The target is the Tir chaperone protein (CesT) from Variovorax: MNQLQFNDICETTARALHVEPLQQDRRYSLSIDEVEVLMDFEDAEDSNALFFYIDLGDTDSHERAEVCEQLLQLNLRTHGTLRGAYAFDGGSSRAIFCGELRDGEALDGDFVAEMLRYHIDETKTAREVIGLRSSEGPGVLLASVLA

The starting binder is a nanobody: EVQLLESGGGLVQAGDSLRLSCAASGRTSSISIMGWFRQAPGKEREFVAAIYRRIGITYYADSVKGRFTISRDNAKNTVYLQMNSLKPEDTAIYYCAAMRAGYSLEEFLGGEYLYWGQGTQVTVSS

Folding the sequences together gives this model.
Amino acid sequence: MNQLQFNDICETTARALHVEPLQQDRRYSLSIDEVEVLMDFEDAEDSNALFFYIDLGDTDSHERAEVCEQLLQLNLRTHGTLRGAYAFDGGSSRAIFCGELRDGEALDGDFVAEMLRYHIDETKTAREVIGLRSSEGPGVLLASVLA
Amino acid sequence: EVQLLESGGGLVQAGDSLRLSCAASGRTSSISIMGWFRQAPGKEREFVAAIYRRIGITYYADSVKGRFTISRDNAKNTVYLQMNSLKPEDTAIYYCAAMRAGYSLEEFLGGEYLYWGQGTQVTVSS
Repeated sequence: MNQLQFNDICETTARALHVEPLQQDRRYSLSIDEVEVLMDFEDAEDSNALFFYIDLGDTDSHERAEVCEQLLQLNLRTHGTLRGAYAFDGGSSRAIFCGELRDGEALDGDFVAEMLRYHIDETKTAREVIGLRSSEGPGVLLASVLA
Repeated sequence: EVQLLESGGGLVQAGDSLRLSCAASGRTSSISIMGWFRQAPGKEREFVAAIYRRIGITYYADSVKGRFTISRDNAKNTVYLQMNSLKPEDTAIYYCAAMRAGYSLEEFLGGEYLYWGQGTQVTVSS
């Protein structure tokens, strides 16, 4: 997938979800029902991988070991039903769902929009358990905190 | 504008099967979730089953899990509800429903932003 193909997918995905995307360099940020999503891709001609990252929240208010154990338990329970895994980013102290789509030329904006909606819905419990810093303040742009 | 047309309802005996169809027409390209609700006389409308059109993921009410199967044929803009092992409690008007992309499953289950069909009667005698 090249940058032009990725841009088109992200723009059409954003339109299908009725959100305004924010592009920073090669990546796209979406805010869907106040859930922050970062989109990226594997820039290689023989690859069709699209990556998405769903912010699950700040873990500073929780014991880190307990949070990581819960994320691992969630990975076991959702194995085979989700297109990715729960993770912890030590640099930002945020829990994140790391997703991947490899459907190639079958990927279009409507397909990706449904995949994002599905994963946002299915990760709702994780966001509630990890602690809701879903205050009405500005959202966290994953592009600004993830390397 | 989206129009939904249900078919396949009828009168059957307990233990029988029925297959409902819902054909969507009009501006269907924006439709993401389709599904079925039912309403028995004197009761509130309740969720039965839903499917994401593109990714094919399905959801069922607990009362129908294992007996009912929702499926789709995107070439025909049609969803189906295969109802097996029917019980008198399944007697209701069955409504097809559809929702545009950009809304959550929770909003679909809430029923307020949906396109609706006219309904098809299913009657299960004991």

Both chains are numbered sequentially, so positions do not follow an antibody numbering scheme. The structures here are all predictions, and each effect on binding is computed from them rather than measured.

The site is mostly helical. It runs along target residues D110 to K124, where charged side chains surround the greasier F111, M115 and Y118, and takes in nearby A16, L17 and H18. The binder's CDR2 loop lies against F111 through Y118, with its R54 reaching the target's D108 and D110 and its Y59 hydrogen bonding to E122. S32 in CDR1 bonds to the target's E114, while CDR3 meets its R117, D121 and K124.

The first mutant is A101L, in CDR3, and it is predicted to bind better than the starting design. Alanine only grazes the target's A16 and H18, whereas leucine rests against A16, D110, A113 and E114, probably filling space that a methyl group leaves empty. The binder's R54 also trades its salt bridge to D108 for one to E114, and its Y52 loses touch with R117. This mutant becomes the working design.

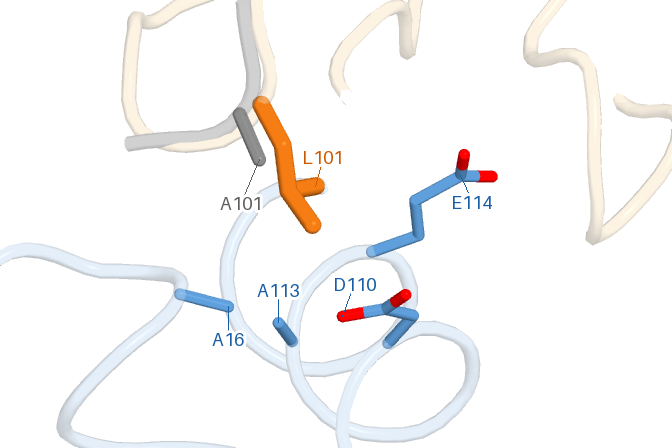
A101L, with the old side chain in gray, the new one in orange and target residues A16, D110, A113 and E114 in blue. Throughout, dashed lines are the polar contacts of just the one model drawn; the description keeps to bonds found in a majority of the models.

Y52R, in CDR2, results in much weaker predicted binding. Tyrosine lies against the target's E114 and Y118 and hydrogen bonds to D121. Arginine keeps Y118 and forms a salt bridge with D121, but leaves E114, which also loses its hydrogen bond to the binder's S32 and its salt bridge to R54. The new charge pair apparently cannot replace a ring that supports its neighbors.

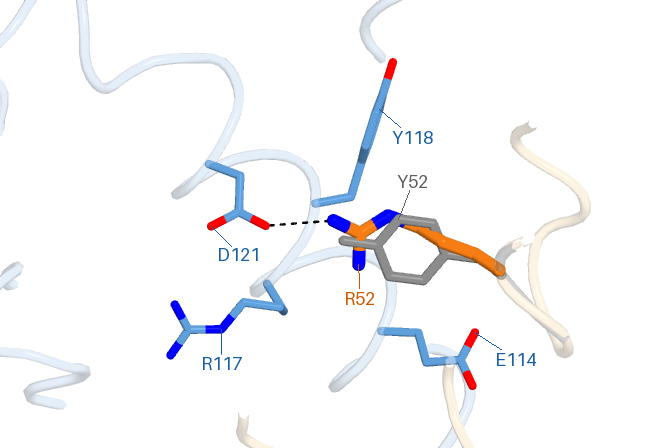
Y52R beside target residues E114, R117, Y118 and D121.

With R54W/I55V/E106D, computed affinity falls far below that of the working design. The binder docks differently. Tryptophan gives up arginine's salt bridges to the target's D110 and E114, valine lacks isoleucine's contacts with F111, M115 and Y118, and the shorter aspartate makes no bridge to K124. Any of these could contribute.

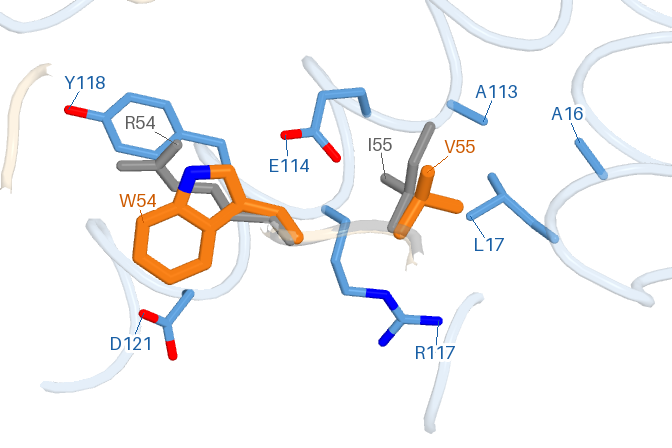
I55V and R54W, with the old binder laid onto the new pose, near target residues including A113, E114, R117 and Y118.

L105H, in CDR3, is modelled as binding far more loosely. Leucine's backbone hydrogen bonds to the target's D121, but the histidine mutant takes a different pose, with no lasting target contact at this position. The side chain may matter for placing that backbone.

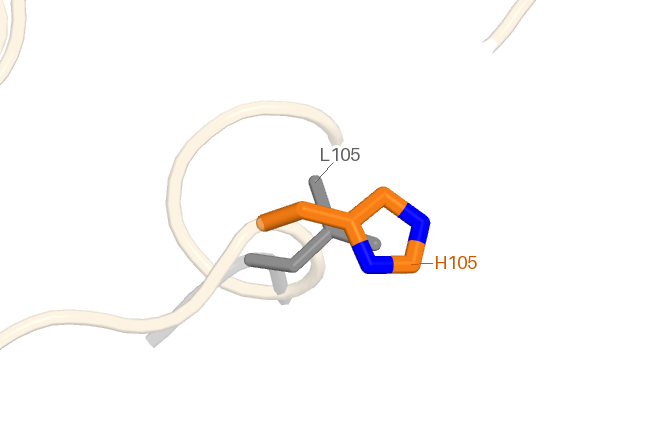
L105H, with the old binder laid onto the new pose and no target residue close enough to draw.

Y52W/I57E/S104Y is expected to weaken the complex greatly. No reliable pose emerges, so there are no new contacts to read. The mutations enlarge two binder side chains and put a charge where isoleucine touched the target's Y118, but their effects cannot be separated.

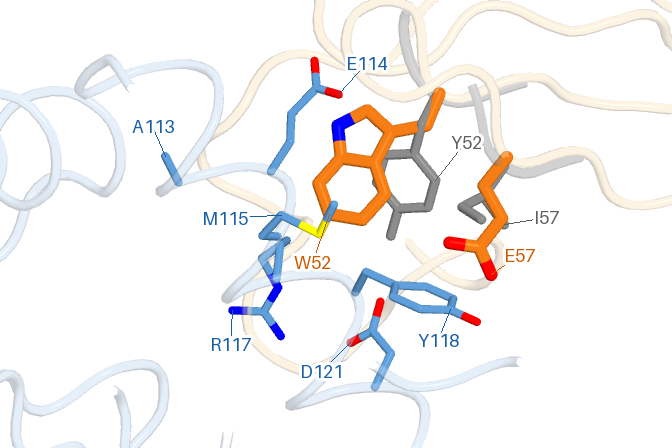
Y52W and I57E, laid onto the earlier design's pose, near target residues including E114, Y118 and D121.

Between Y59H/L101I/S104T and the working design, the prediction strongly favors the working design. The mutations look conservative, yet the binder's placement becomes uncertain. They alter the tyrosine that bonds to the target's E122, the leucine beside A113 and a serine at the edge of the interface, and no one of them can be singled out.

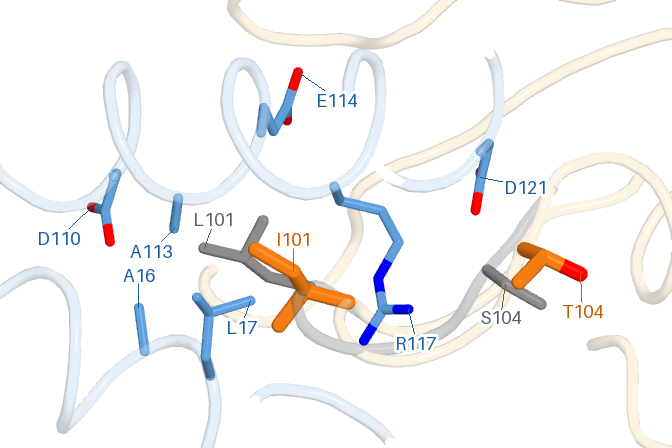
L101I and S104T near target residues including A16, A113, E114, R117 and D121.

Y52P/Y103W/S104L brings a steep drop in predicted binding. Again the model finds no convincing arrangement. Proline removes the ring that met the target's E114 and Y118, while the other mutations add bulk to CDR3 residues that only brushed R117.

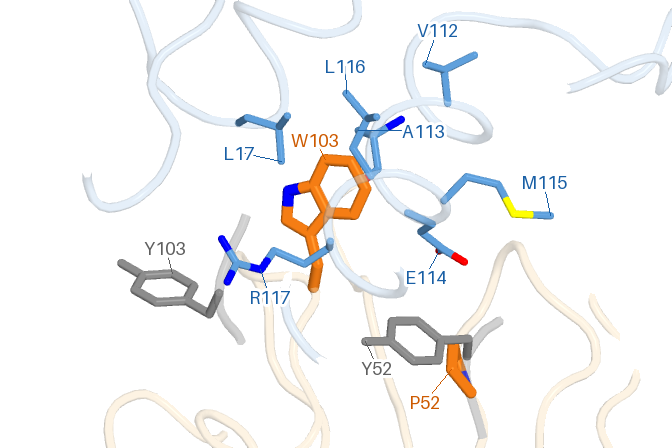
Y103W and Y52P, laid onto the earlier design's pose, near target residues including A113, E114 and R117.

For S104I alone, computed affinity declines sharply. Serine makes only glancing contact with the target's R117 and D121, yet replacing it is enough to leave the docking unresolved. Perhaps there is little room here, or serine helps shape the loop.

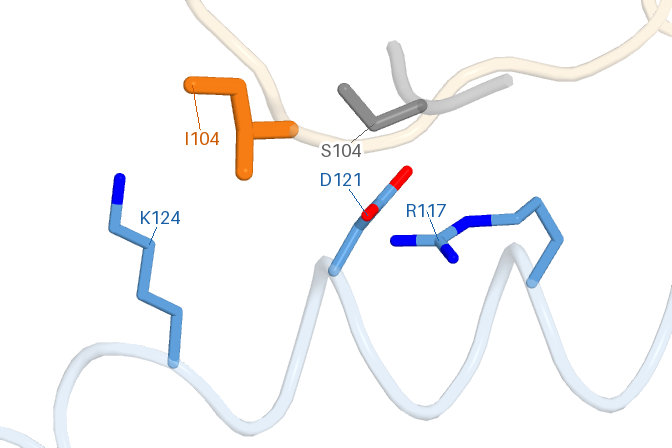
S104I, laid onto the earlier design's pose, with target residues R117, D121 and K124.

I55L, in CDR2, is predicted to grip the target much more loosely. Leucine touches the same F111, E114, M115 and Y118 and keeps the backbone hydrogen bond to E114. The differences lie nearby: the binder's S32 lets go of E114, and its R54 sits less closely against D110 while regaining the bridge to D108. Moving a side-chain branch may be enough to unsettle the surrounding fit.

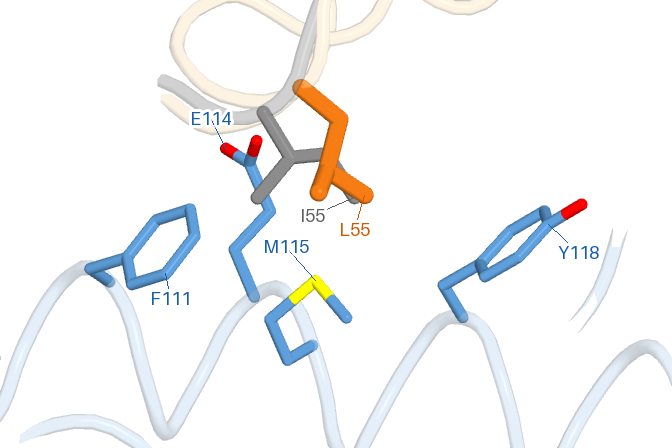
I55L against target residues F111, E114, M115 and Y118.

L101P/Y103F/E106I should, by the model, leave the complex far weaker. Proline only skims the target's A16 and H18, much as the original alanine did, and isoleucine cannot form glutamate's salt bridge with K124. Phenylalanine stays as marginal to R117 as tyrosine was, so the other two mutations are the likelier causes.

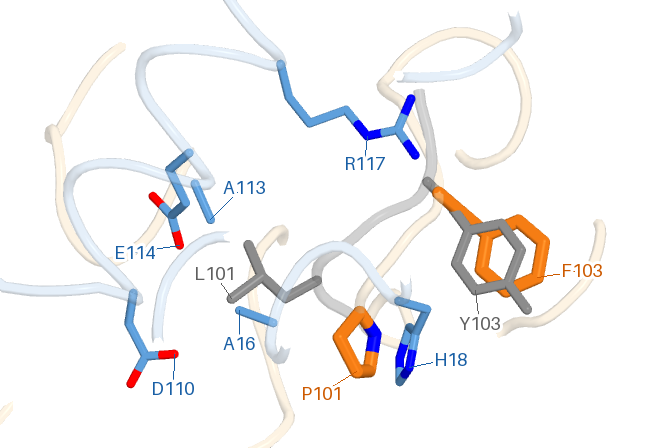
L101P and Y103F near target residues including A16, H18, A113 and R117.

Set against I55V/M99R/L101S, the working design is by far the better predicted binder. The mutant has no trustworthy pose. It shrinks two hydrophobic side chains that lay against the target and adds a charge at binder position 99, which had no regular contact with it.

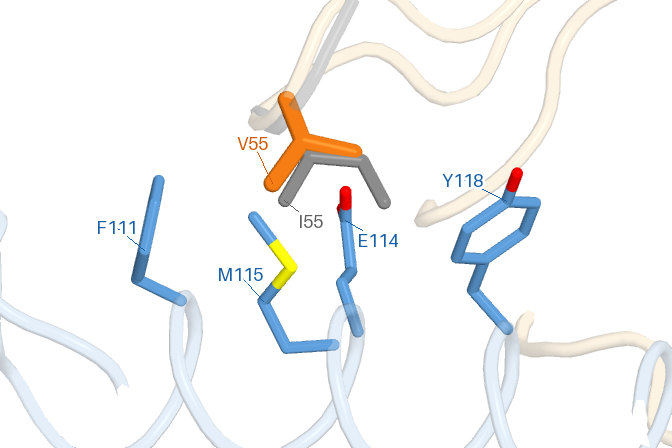
I55V, laid onto the earlier design's pose, with target residues F111, E114, M115 and Y118.

The consequence of S104D is a large loss of predicted binding, with the pose again undetermined. Aspartate might pair with the target's R117, but it could also be repelled by D121. Since uncharged isoleucine also fares badly here, a need for serine's small size or its role in the loop is a more general explanation than charge.

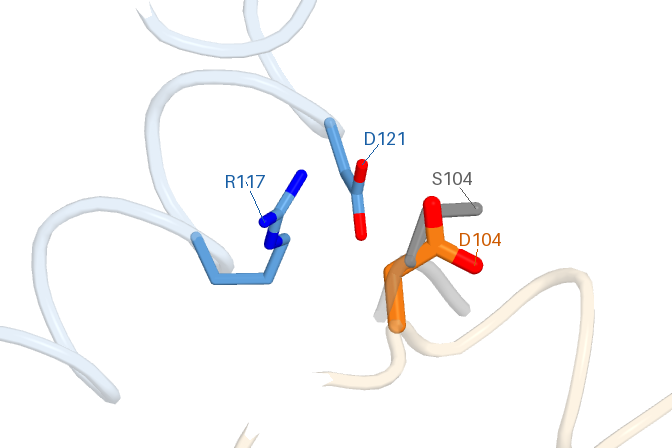
S104D beside target residues R117 and D121.

In silico, L101M/S104A/L105R has far lower affinity than the working design. Arginine near the target's D121 sounds attractive, but no dependable structure emerges to show such a pairing. With the binder's L101 and S104 replaced too, the cause stays open.

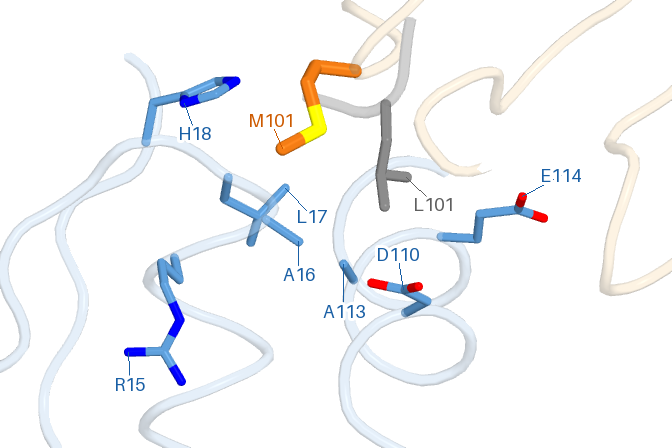
L101M, laid onto the earlier design's pose, near target residues including A16, D110, A113 and E114.

R53W/L105I/G110N is modelled as binding more tightly. At binder position 105, isoleucine keeps the backbone hydrogen bond to the target's D121 and now also nestles against that residue. Tryptophan 53, like the arginine before it, hardly reaches E114, and binder position 110 makes no sustained contact before or after. The added packing is a plausible explanation, though no mutant isolates it. All three mutations join A101L in the working design.

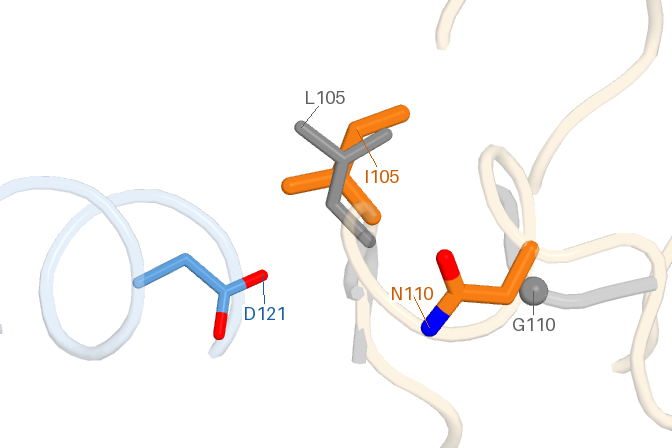
L105I and G110N, with target residue D121.

I57L/S104I/I105V is expected to weaken the complex severely, and its docking cannot be pinned down. It alters the binder residues touching the target's Y118 and D121, but it also includes S104I, which was very costly alone. It therefore says little about the other two mutations.

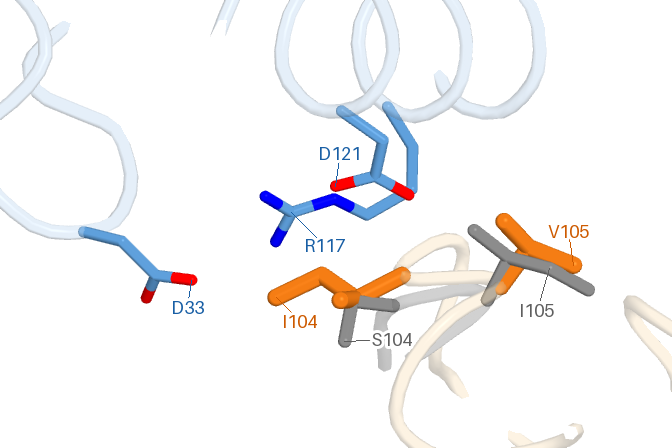
S104I and I105V, laid onto the earlier design's pose, with target residues D33, R117 and D121.

Comparing I31R, in CDR1, with the working design, the model much prefers the working design. Neither side chain does more than brush the target's E114, so the added positive charge gains no salt bridge there. The binder's R54 loses its own bridge to E114, while the backbone of G102 gains a hydrogen bond to the target's R117. These shifts do not fully explain so large a drop.

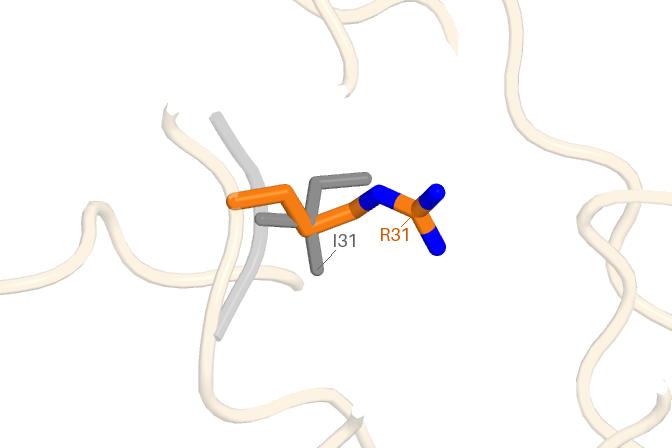
I31R, with no target residue close enough to draw.

W53R/M99Q/L101S leads to weaker predicted binding, a clear but moderate loss. Serine 101 gives up leucine's packing for hydrogen bonds involving the target's A16 and H18, while binder positions 53 and 99 still contribute little or no contact. Elsewhere, the binder's R54 swaps E114 for D108, G102 bonds to R117, and Y59 loses its bond to E122. Polar contacts seem a poor exchange for leucine's fit, although the three mutations are not tested separately.

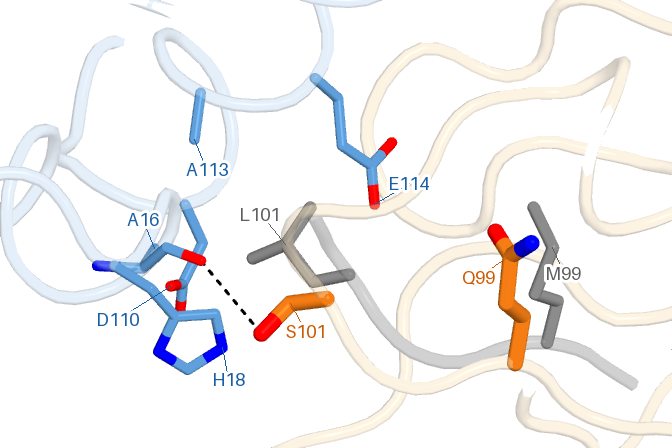
L101S and M99Q near target residues A16, H18, D110, A113 and E114.

The best design overall is A101L/R53W/L105I/G110N. It is predicted to bind far better than the start, with moderate confidence in the modelled interface.

Its sequence is: EVQLLESGGGLVQAGDSLRLSCAASGRTSSISIMGWFRQAPGKEREFVAAIYWRIGITYYADSVKGRFTISRDNAKNTVYLQMNSLKPEDTAIYYCAAMRLGYSIEEFLNGEYLYWGQGTQVTVSS

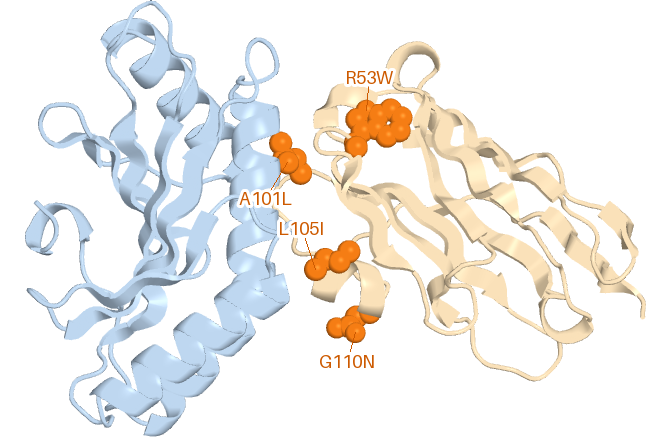
The final complex, with the target in pale blue, the binder in pale orange and side chains that differ from the start as orange spheres.

The predictions favor a binder that surrounds the target's E114 and covers the hydrophobic surface beside it. In CDR2, that means tyrosine at 52 against E114 and Y118, arginine at 54 bridging to D110 and E114, and isoleucine, even over leucine, at 55 across F111, M115 and Y118. The binder's S32 adds a hydrogen bond to E114, I57 touches Y118 and Y59 bonds to E122. In CDR3, the favored side chains are leucine at 101 against the target's A16 and A113, isoleucine at 105 beside D121, and glutamate at 106 paired with K124, though the evidence for those last two side chains comes from combined mutants.

The models argue against replacing the binder's S104, despite its slight contact, and against histidine at 105. They also discourage adding arginine at 31 or 52 simply because acidic target residues are near. On this surface, they tend to reward close packing that leaves the polar contacts around E114 intact.